Q: The target is a nitroreductase family deazaflavin-dependent oxidoreductase from the Terrabacteria group.

Target sequence: MPLDGEYEPSTWEWVRDQVEEYEASGGQRANTLLDTGMPVIILTTRGTRSGKIRKSPLMRVEHGGEYALVASMGGAPTNPSWHHNLLADPTAVVIQDGPEPFDAEARMVEGDERAAWWERAVAAYPPYAEYQEKTERRIPVWVARRR

Starting minibinder: HLTPEEEEKVVKAMQSIVRENFRNMPDYVDVIEILKKRVGSVSLENIEKVVAKYAEEIYAVFA

Computed backbone of the complex, before any changes:
């Protein structure tokens, strides 16, 4: 695992269990949003305060070997902690989409590039568009690539 | 004043909301409104505290 360190699991049991089963199976099980068939990936980042690694199942939004990481929070007024982790170190990133995790680096996208990725994200999960309407926060979009 | 019992009630209701709505998960404001109806024994202030505490876990899966 490229990001080494003490793992801080989610306090939410089913998120923790999903990550565990995904990793144990090499992405063959627990690889969808519940039983919907909508694929997910596992994002690993390093917590800015603790230095511990954190793992988040995210909706799979892939294009050309790159992955969108959408900080929607369902339209909540704050960004997720992994957004802040990426701001602190955008090269401390691991993505797992299937059997092998890989080192990645992330960049926040803007302008036309953001618009294209946002369109792909909404196609993958249409409620993202409604979430943006419900918050004054411009929902950040990061793009992760293998490094 | 948020008790463990209140927290557990709200968390269970949030888990149910996710299972019922995963294809079209309600936004943050709507989740609070649904919880007001389902867990009326818990104050709005305490519902909001629990939703804020767990928002990242709920919505990270939908990111």
């Amino acid at each position: 695992m490229p990001l080494d360190g003490e793992y801080e699991p989610s306090t939410w049991e089913w998120v923790r269990d999903q990550v565990e089963e995904y990793e144990a199976s090499g992405g063959q099980r627990a690889n969808t949003l519940l039983d919907t068939g909508m694929p997910v990936i596992i994002l690993t980042t390093r917590g800015t305060r603790s230095g511990k690694i954190r793992k988040s199942p995210l909706m799979r939004v892939e294009h050309g070997g790159e992955y969108a990481l959408v900080a929607s929070m369902g339209g909540a007024p704050t960004n997720p902690s992994w957004h802040h982790n990426l701001l602190a170190d955008p090269t401390a990133v691991v993505i797992q989409d299937g059997p092998e995790p890989f080192d990645a680096e992330a960049r926040m996208v803007e302008g036309d590039e953001r618009a294209a990725w946002w369109e792909r994200a909404v196609a993958a999960y249409p409620p993202y568009a409604e979430y943006q309407e419900k918050t004054e926060r411009r929902i950040p979009v990061w793009v992760a690539r293998r490094r | 004043h948020l008790t463990p019992e209140e927290e557990e009630k709200v968390v269970k209701a949030m888990q149910s909301i996710v299972r019922e709505n995963f294809r079209n998960m309600p936004d943050y404001v709507d989740v609070i409104e649904i919880l007001k109806k389902r867990v009326g024994s818990v104050s709005l202030e305490n519902i909001e505290k629990v939703v804020a505490k767990y928002a990242e876990e709920i919505y990270a899966v939908f990111a």

All structures and effects discussed here are computed predictions, not measurements.

How should a binder variant with E to F at position 56 rank against the starting design?

A: Below it in predicted binding. The binder's E56, in helix 3, rests against target M73, P80 and S81 and hydrogen bonds to the side chain and backbone of S81. Phenylalanine cannot make those bonds, which may explain the drop, though its own placement is uncertain.

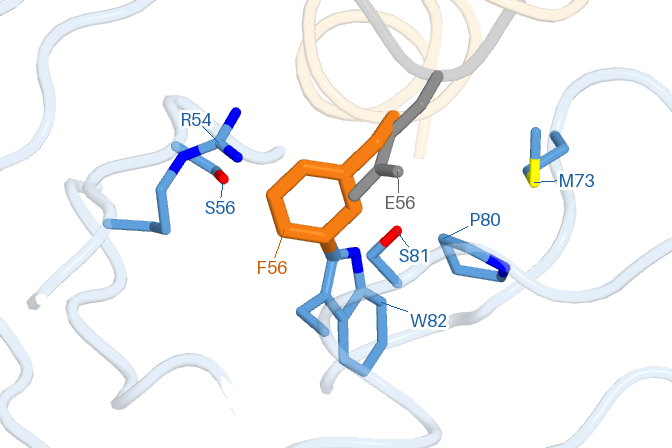
E to F at position 56 near target M73, P80 and S81, with the old side chain gray, the new one orange and target residues blue. Here and below, any dashes link polar atoms that lie close in one sampled model; the text follows the consensus of the predictions, so the two can differ.

Q: I'm thinking about R to L at position 23. Is it worth it?

A: Probably not; binding is predicted to fall sharply. This loop arginine touches target T36 and hydrogen bonds to its backbone. Leucine cannot be placed reliably, but its side chain has no donor to replace that bond.

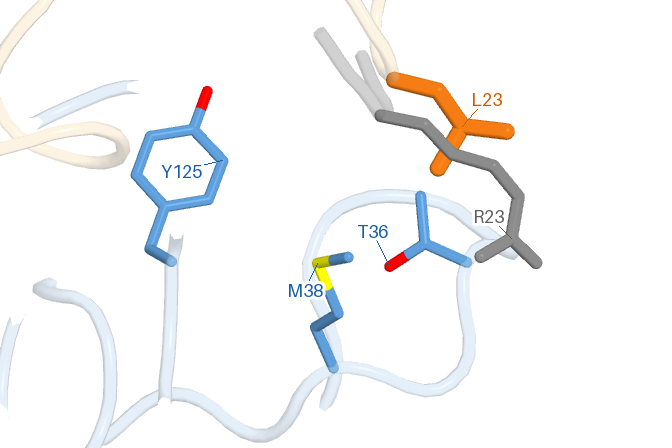
R to L at position 23, with target T36, M38 and Y125.

Q: Is D to S at position 27 expected to increase affinity?

A: Yes, a large increase is expected, and this becomes the working design. The loop serine keeps the aspartate's contacts with target Y131 and K134 while giving up the salt bridge to K134, and binder V29 now meets that lysine. A small, neutral residue may let the start of helix 2 settle better against the target.

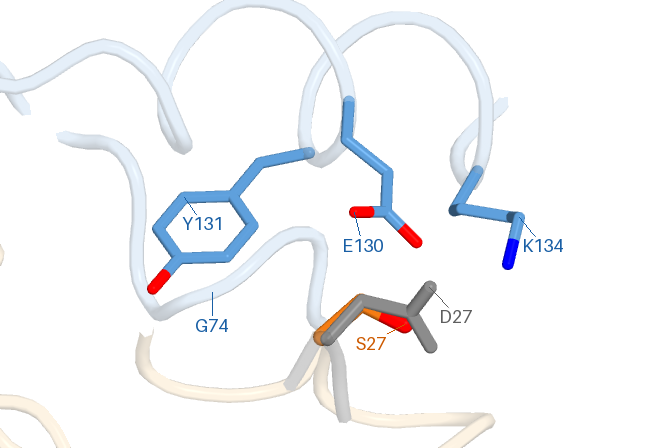
D to S at position 27, with target E130, Y131 and K134.

Q: Where should E to S at position 56 rank against the working design?

A: Lower, by prediction. Serine still touches target M73 but loses P80 and the hydrogen bonds to S81. Although polar, it seems too short to do the glutamate's job.

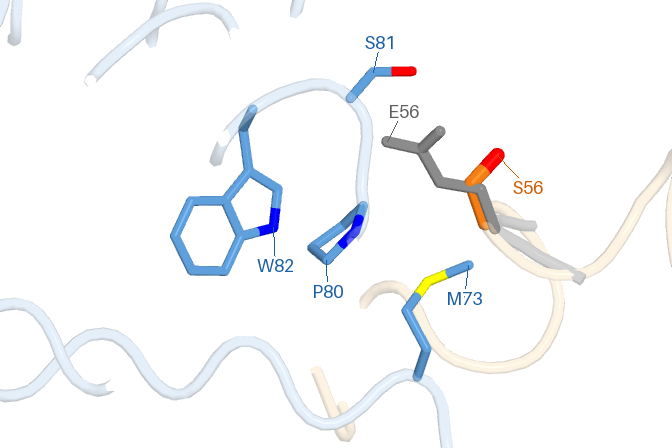
E to S at position 56, with target M73, P80 and S81.

Q: Would M to F at position 25 be worthwhile?

A: Probably not; weaker binding is predicted. Either residue hydrogen bonds to target Y125 and Y131 through its backbone, but nearby binder F22 loses its backbone bond to Y125. The rigid ring may disturb the loop they share.

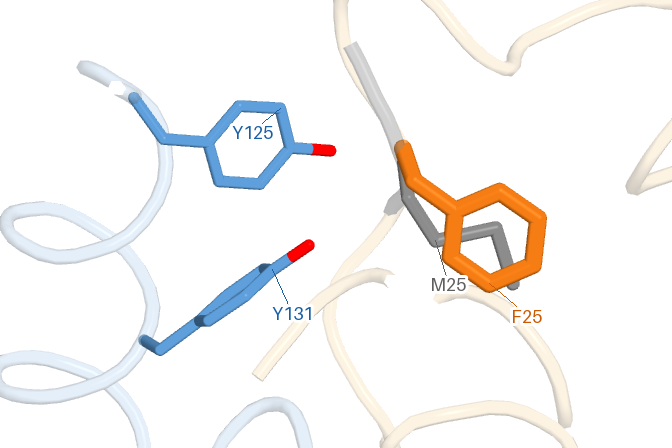
M to F at position 25, with target Y125 and Y131.

Q: Should Q to D at position 15, together with F to Y at position 22, raise affinity?

A: No; little change is expected, and neither is kept. In helix 1, D15 retains the contact with target W12 and adds a hydrogen bond to it. In the loop, Y22 stays on target L33 and L34, trades W14 for D35 and T36, and hydrogen bonds to D35. The new bonds may only repay the cost of taking polar groups out of water, or the mutations may offset each other.

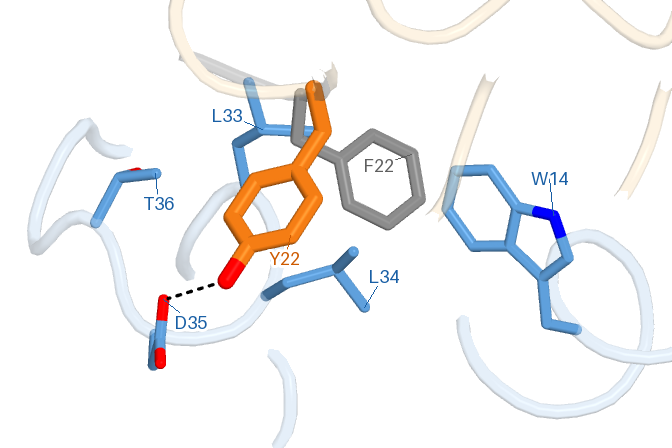
F to Y at position 22, with target W14, L33, L34, D35 and T36.

Q: How does Y to R at position 59 compare with the working design?

A: Its predicted binding is far weaker. Y59, in helix 3, lies against target M73 and G74, whereas arginine keeps only M73. Binder F22 and M25 also lose their backbone bonds to target Y125. A flexible, charged side chain seems a poor substitute for the ring on this uncharged patch.

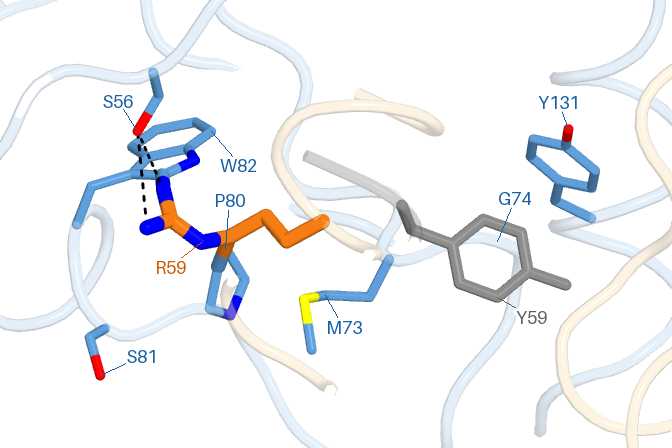
Y to R at position 59, with target M73, G74 and W82.

Q: Is there a case for Y to K at position 28?

A: Probably not; a steep fall in binding is predicted. Y28, in helix 2, makes a backbone-to-backbone hydrogen bond with target G74 and leans on A76 and P77. Aromatic rings often sit well against proline, a fit lysine probably loses, but there is no dependable pose to confirm it.

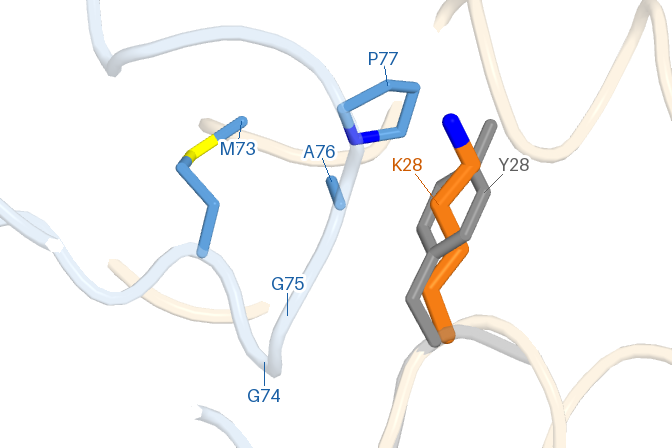
Y to K at position 28, overlaid on the earlier design's pose, with target G74, A76 and P77.

Q: Is affinity expected to rise with E to L at position 56 plus Y to V at position 59?

A: No; a large decrease is expected. L56 still meets target M73, P80 and S81, but without the hydrogen bonds. V59 leaves target M73 and G74 and only grazes P57. Both losses in helix 3 could matter, and this variant cannot separate them.

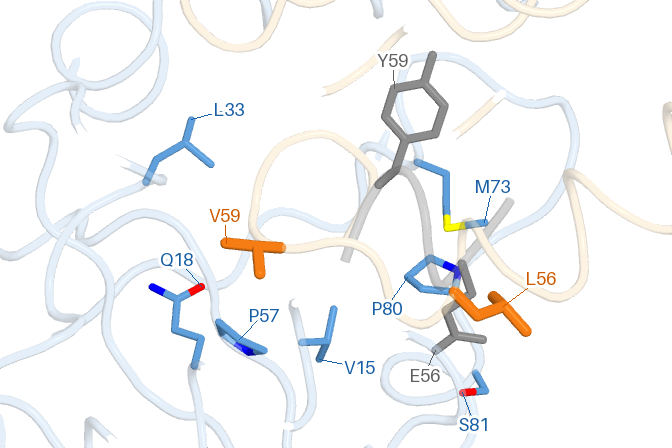
E to L at position 56 and Y to V at position 59, with target P57, M73, P80 and S81.

Q: Where would Y to K at position 28 with F to G at position 62 rank?

A: Below the working design in modelled binding. K28 has no lasting hold on the target. F62, in the binder's tail, sits against target L33 and Y125 and makes backbone bonds to S72 and Y128, while glycine merely brushes that area. The binder also shifts its pose, so the milder drop than with K28 alone is hard to interpret.

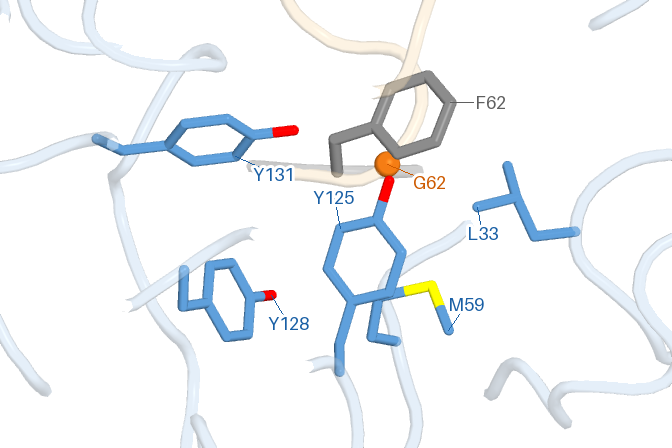
F to G at position 62, with target L33, M59, Y125 and Y128.

Q: What about Y to P at position 54? Worth making?

A: Probably not; binding is predicted to weaken. The tyrosine rests on target W12, while proline makes no stable contact. Proline also lacks the backbone NH that a helix uses, so it may distort helix 3, consistent with binder E56 losing touch with target M73.

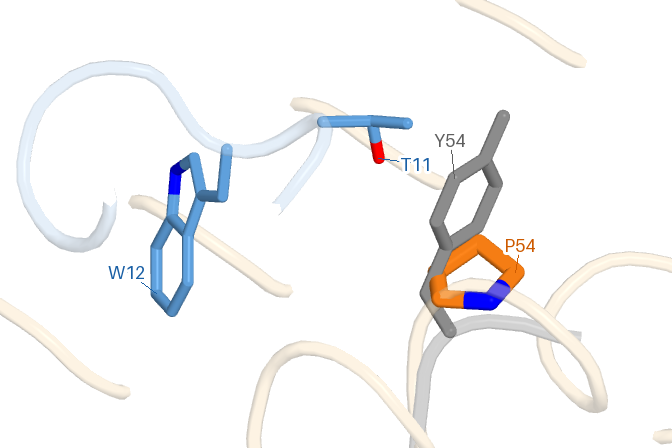
Y to P at position 54, with target T11 and W12.

Q: Are V to L at position 61 and A to Q at position 63 together expected to increase affinity?

A: Yes, an increase is expected, and both join the working design. L61 keeps target W14, L33 and P57 and adds V15, though it gives up V40, L58 and the valine's backbone bonds to P57 and M59. Where A63 hardly reaches the target, Q63 nestles against M73, P80 and W82 and hydrogen bonds to the backbones of S72 and M73. Its own backbone bonds to target M59 and Y128. The tail appears better anchored, but the credit belongs to the pair.

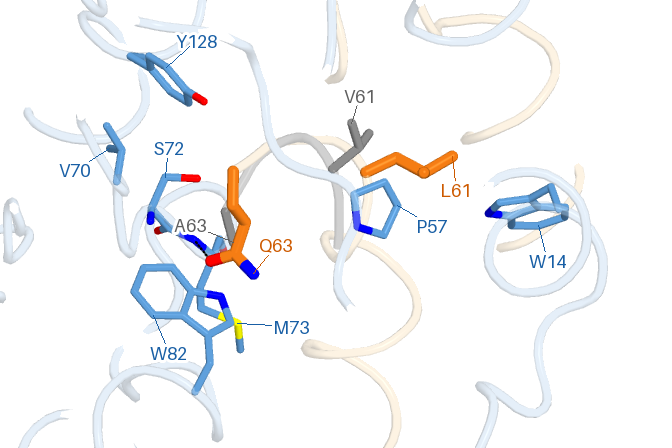
V to L at position 61 and A to Q at position 63, with target W14, P57, S72, M73 and W82.

Q: How should F to Y at position 62 rank against that design?

A: Below it, as predicted. Both rings touch target L33 and Y125, and the backbone bond to S72 remains, so the local contacts don't explain the drop. Binder F22 does lose its backbone bond to target Y125, perhaps an indirect effect of the added hydroxyl.

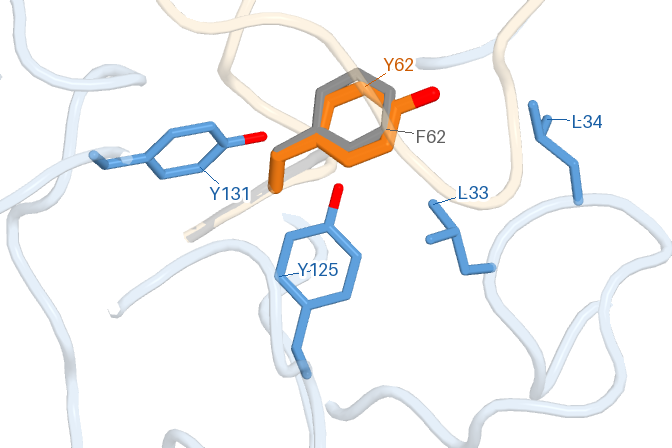
F to Y at position 62, with target L33, L34 and Y125.

Q: Is it worth combining Y to W at position 54 with Q to I at position 63?

A: Probably not; a loss in binding is predicted. W54 meets target W12 as the tyrosine does. I63 moves from target M73, P80 and W82 to M59 and Y125, and cannot make the glutamine's side-chain hydrogen bonds. That is a plausible cause, although W54 may contribute.

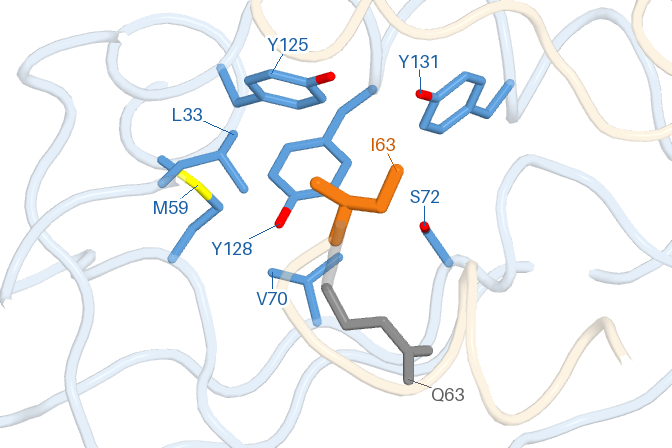
Q to I at position 63, with target M59, S72 and Y125.

Q: Should Y to N at position 54 with I to L at position 58 improve affinity?

A: No; it is expected to stay about level, so the working design stands. In helix 3, L58 preserves the isoleucine's contact with target W12, while N54 only skims that ring. An aromatic residue at 54 thus looks dispensable here, suggesting that proline's trouble lies in the backbone.

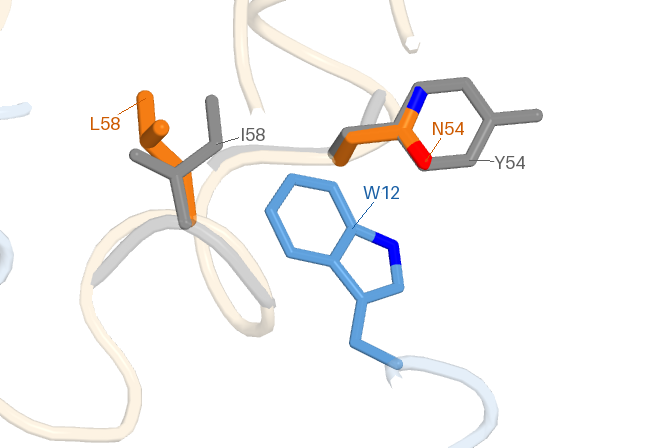
Y to N at position 54 and I to L at position 58, with target W12.

Q: Where does Y to I at position 28 plus A to Y at position 60 rank?

A: Far below the working design in predicted binding. I28 keeps the backbone bond to target G74 and the contact with A76, but loses G75 and P77. In the tail, A60 touches only target V15, whereas Y60 also reaches S10, K55, S56 and P57. Either this fails to make up for the ring lost at 28, or the added bulk carries its own cost.

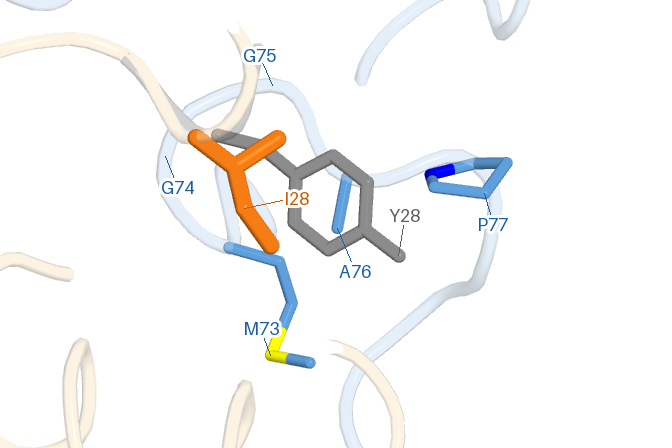
Y to I at position 28, with target G74, G75, A76 and P77.

Q: Would R to D at position 23 with Y to N at position 28 pay off?

A: Probably not; binding is predicted to drop greatly. D23 loses the bond to the backbone of target T36 and scarcely reaches T36 or M38. N28 still bonds to target G74 but lets go of G75 and P77. Both shorter side chains give up contacts, so neither can take the blame alone.

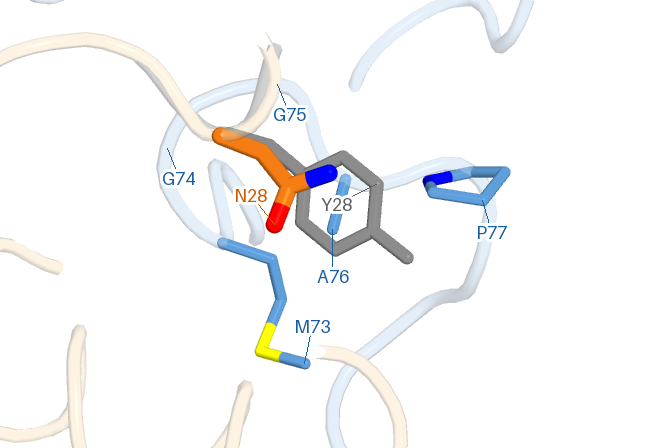
Y to N at position 28, with target G74, G75, A76 and P77.

Q: Is higher affinity expected from M to H at position 25 and L to F at position 61?

A: No; much lower affinity is expected. H25 adds contacts with target M38, Y125 and P127, bonding to Y125 through its side chain instead of its backbone. F61 exchanges target L33 and P57 for L34. Binder R23 also leaves target T36 for a salt bridge with D35. One or both rings may push the loops out of a better arrangement.

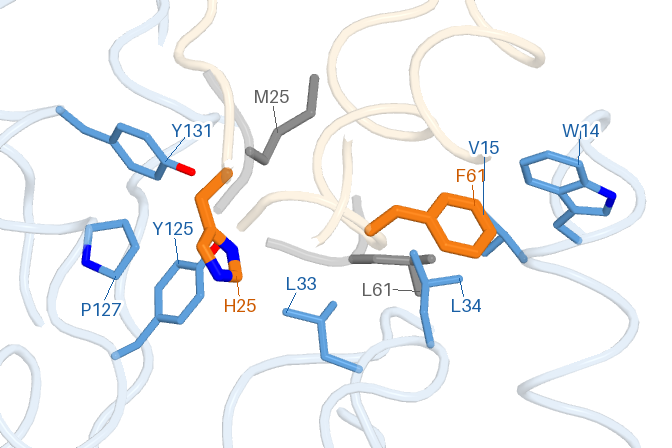
M to H at position 25 and L to F at position 61, with target W14, L33, L34, Y125 and P127.

Q: Which design comes out best overall?

A: The one carrying D to S at position 27, V to L at position 61 and A to Q at position 63. It is predicted to bind far better than the start, with a confidently modelled interface.

Its sequence: HLTPEEEEKVVKAMQSIVRENFRNMPSYVDVIEILKKRVGSVSLENIEKVVAKYAEEIYALFQ

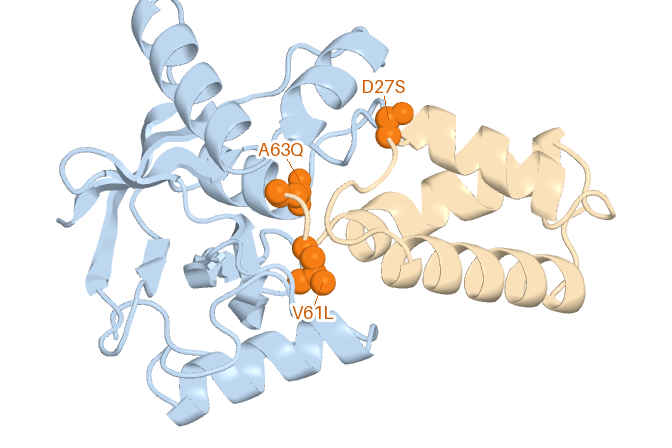
The whole final complex, with the target pale blue, the binder pale orange and side chains that differ from the start as orange spheres.

Q: What does this target want from a binder?

A: The predictions favor tyrosines at binder positions 28 and 59, against the target loop from M73 to P77. They also favor long polar side chains that reach hydrogen-bond partners: E56 for target S81, and R23 for target T36. Serine is preferred to aspartate at 27, even at the price of a salt bridge, and flexible methionine suits 25. In the tail, they favor L61 paired with Q63, combining hydrophobic contact with bonds to the target's backbone, and phenylalanine between them.

Positions 15, 22, 54 and 58 tolerate some paired substitutions. The predictions argue against proline at 54, rings at 25, a hydroxyl on the ring at 62, short or nonpolar residues at 23 and 56, and removing the rings at 28 or 59.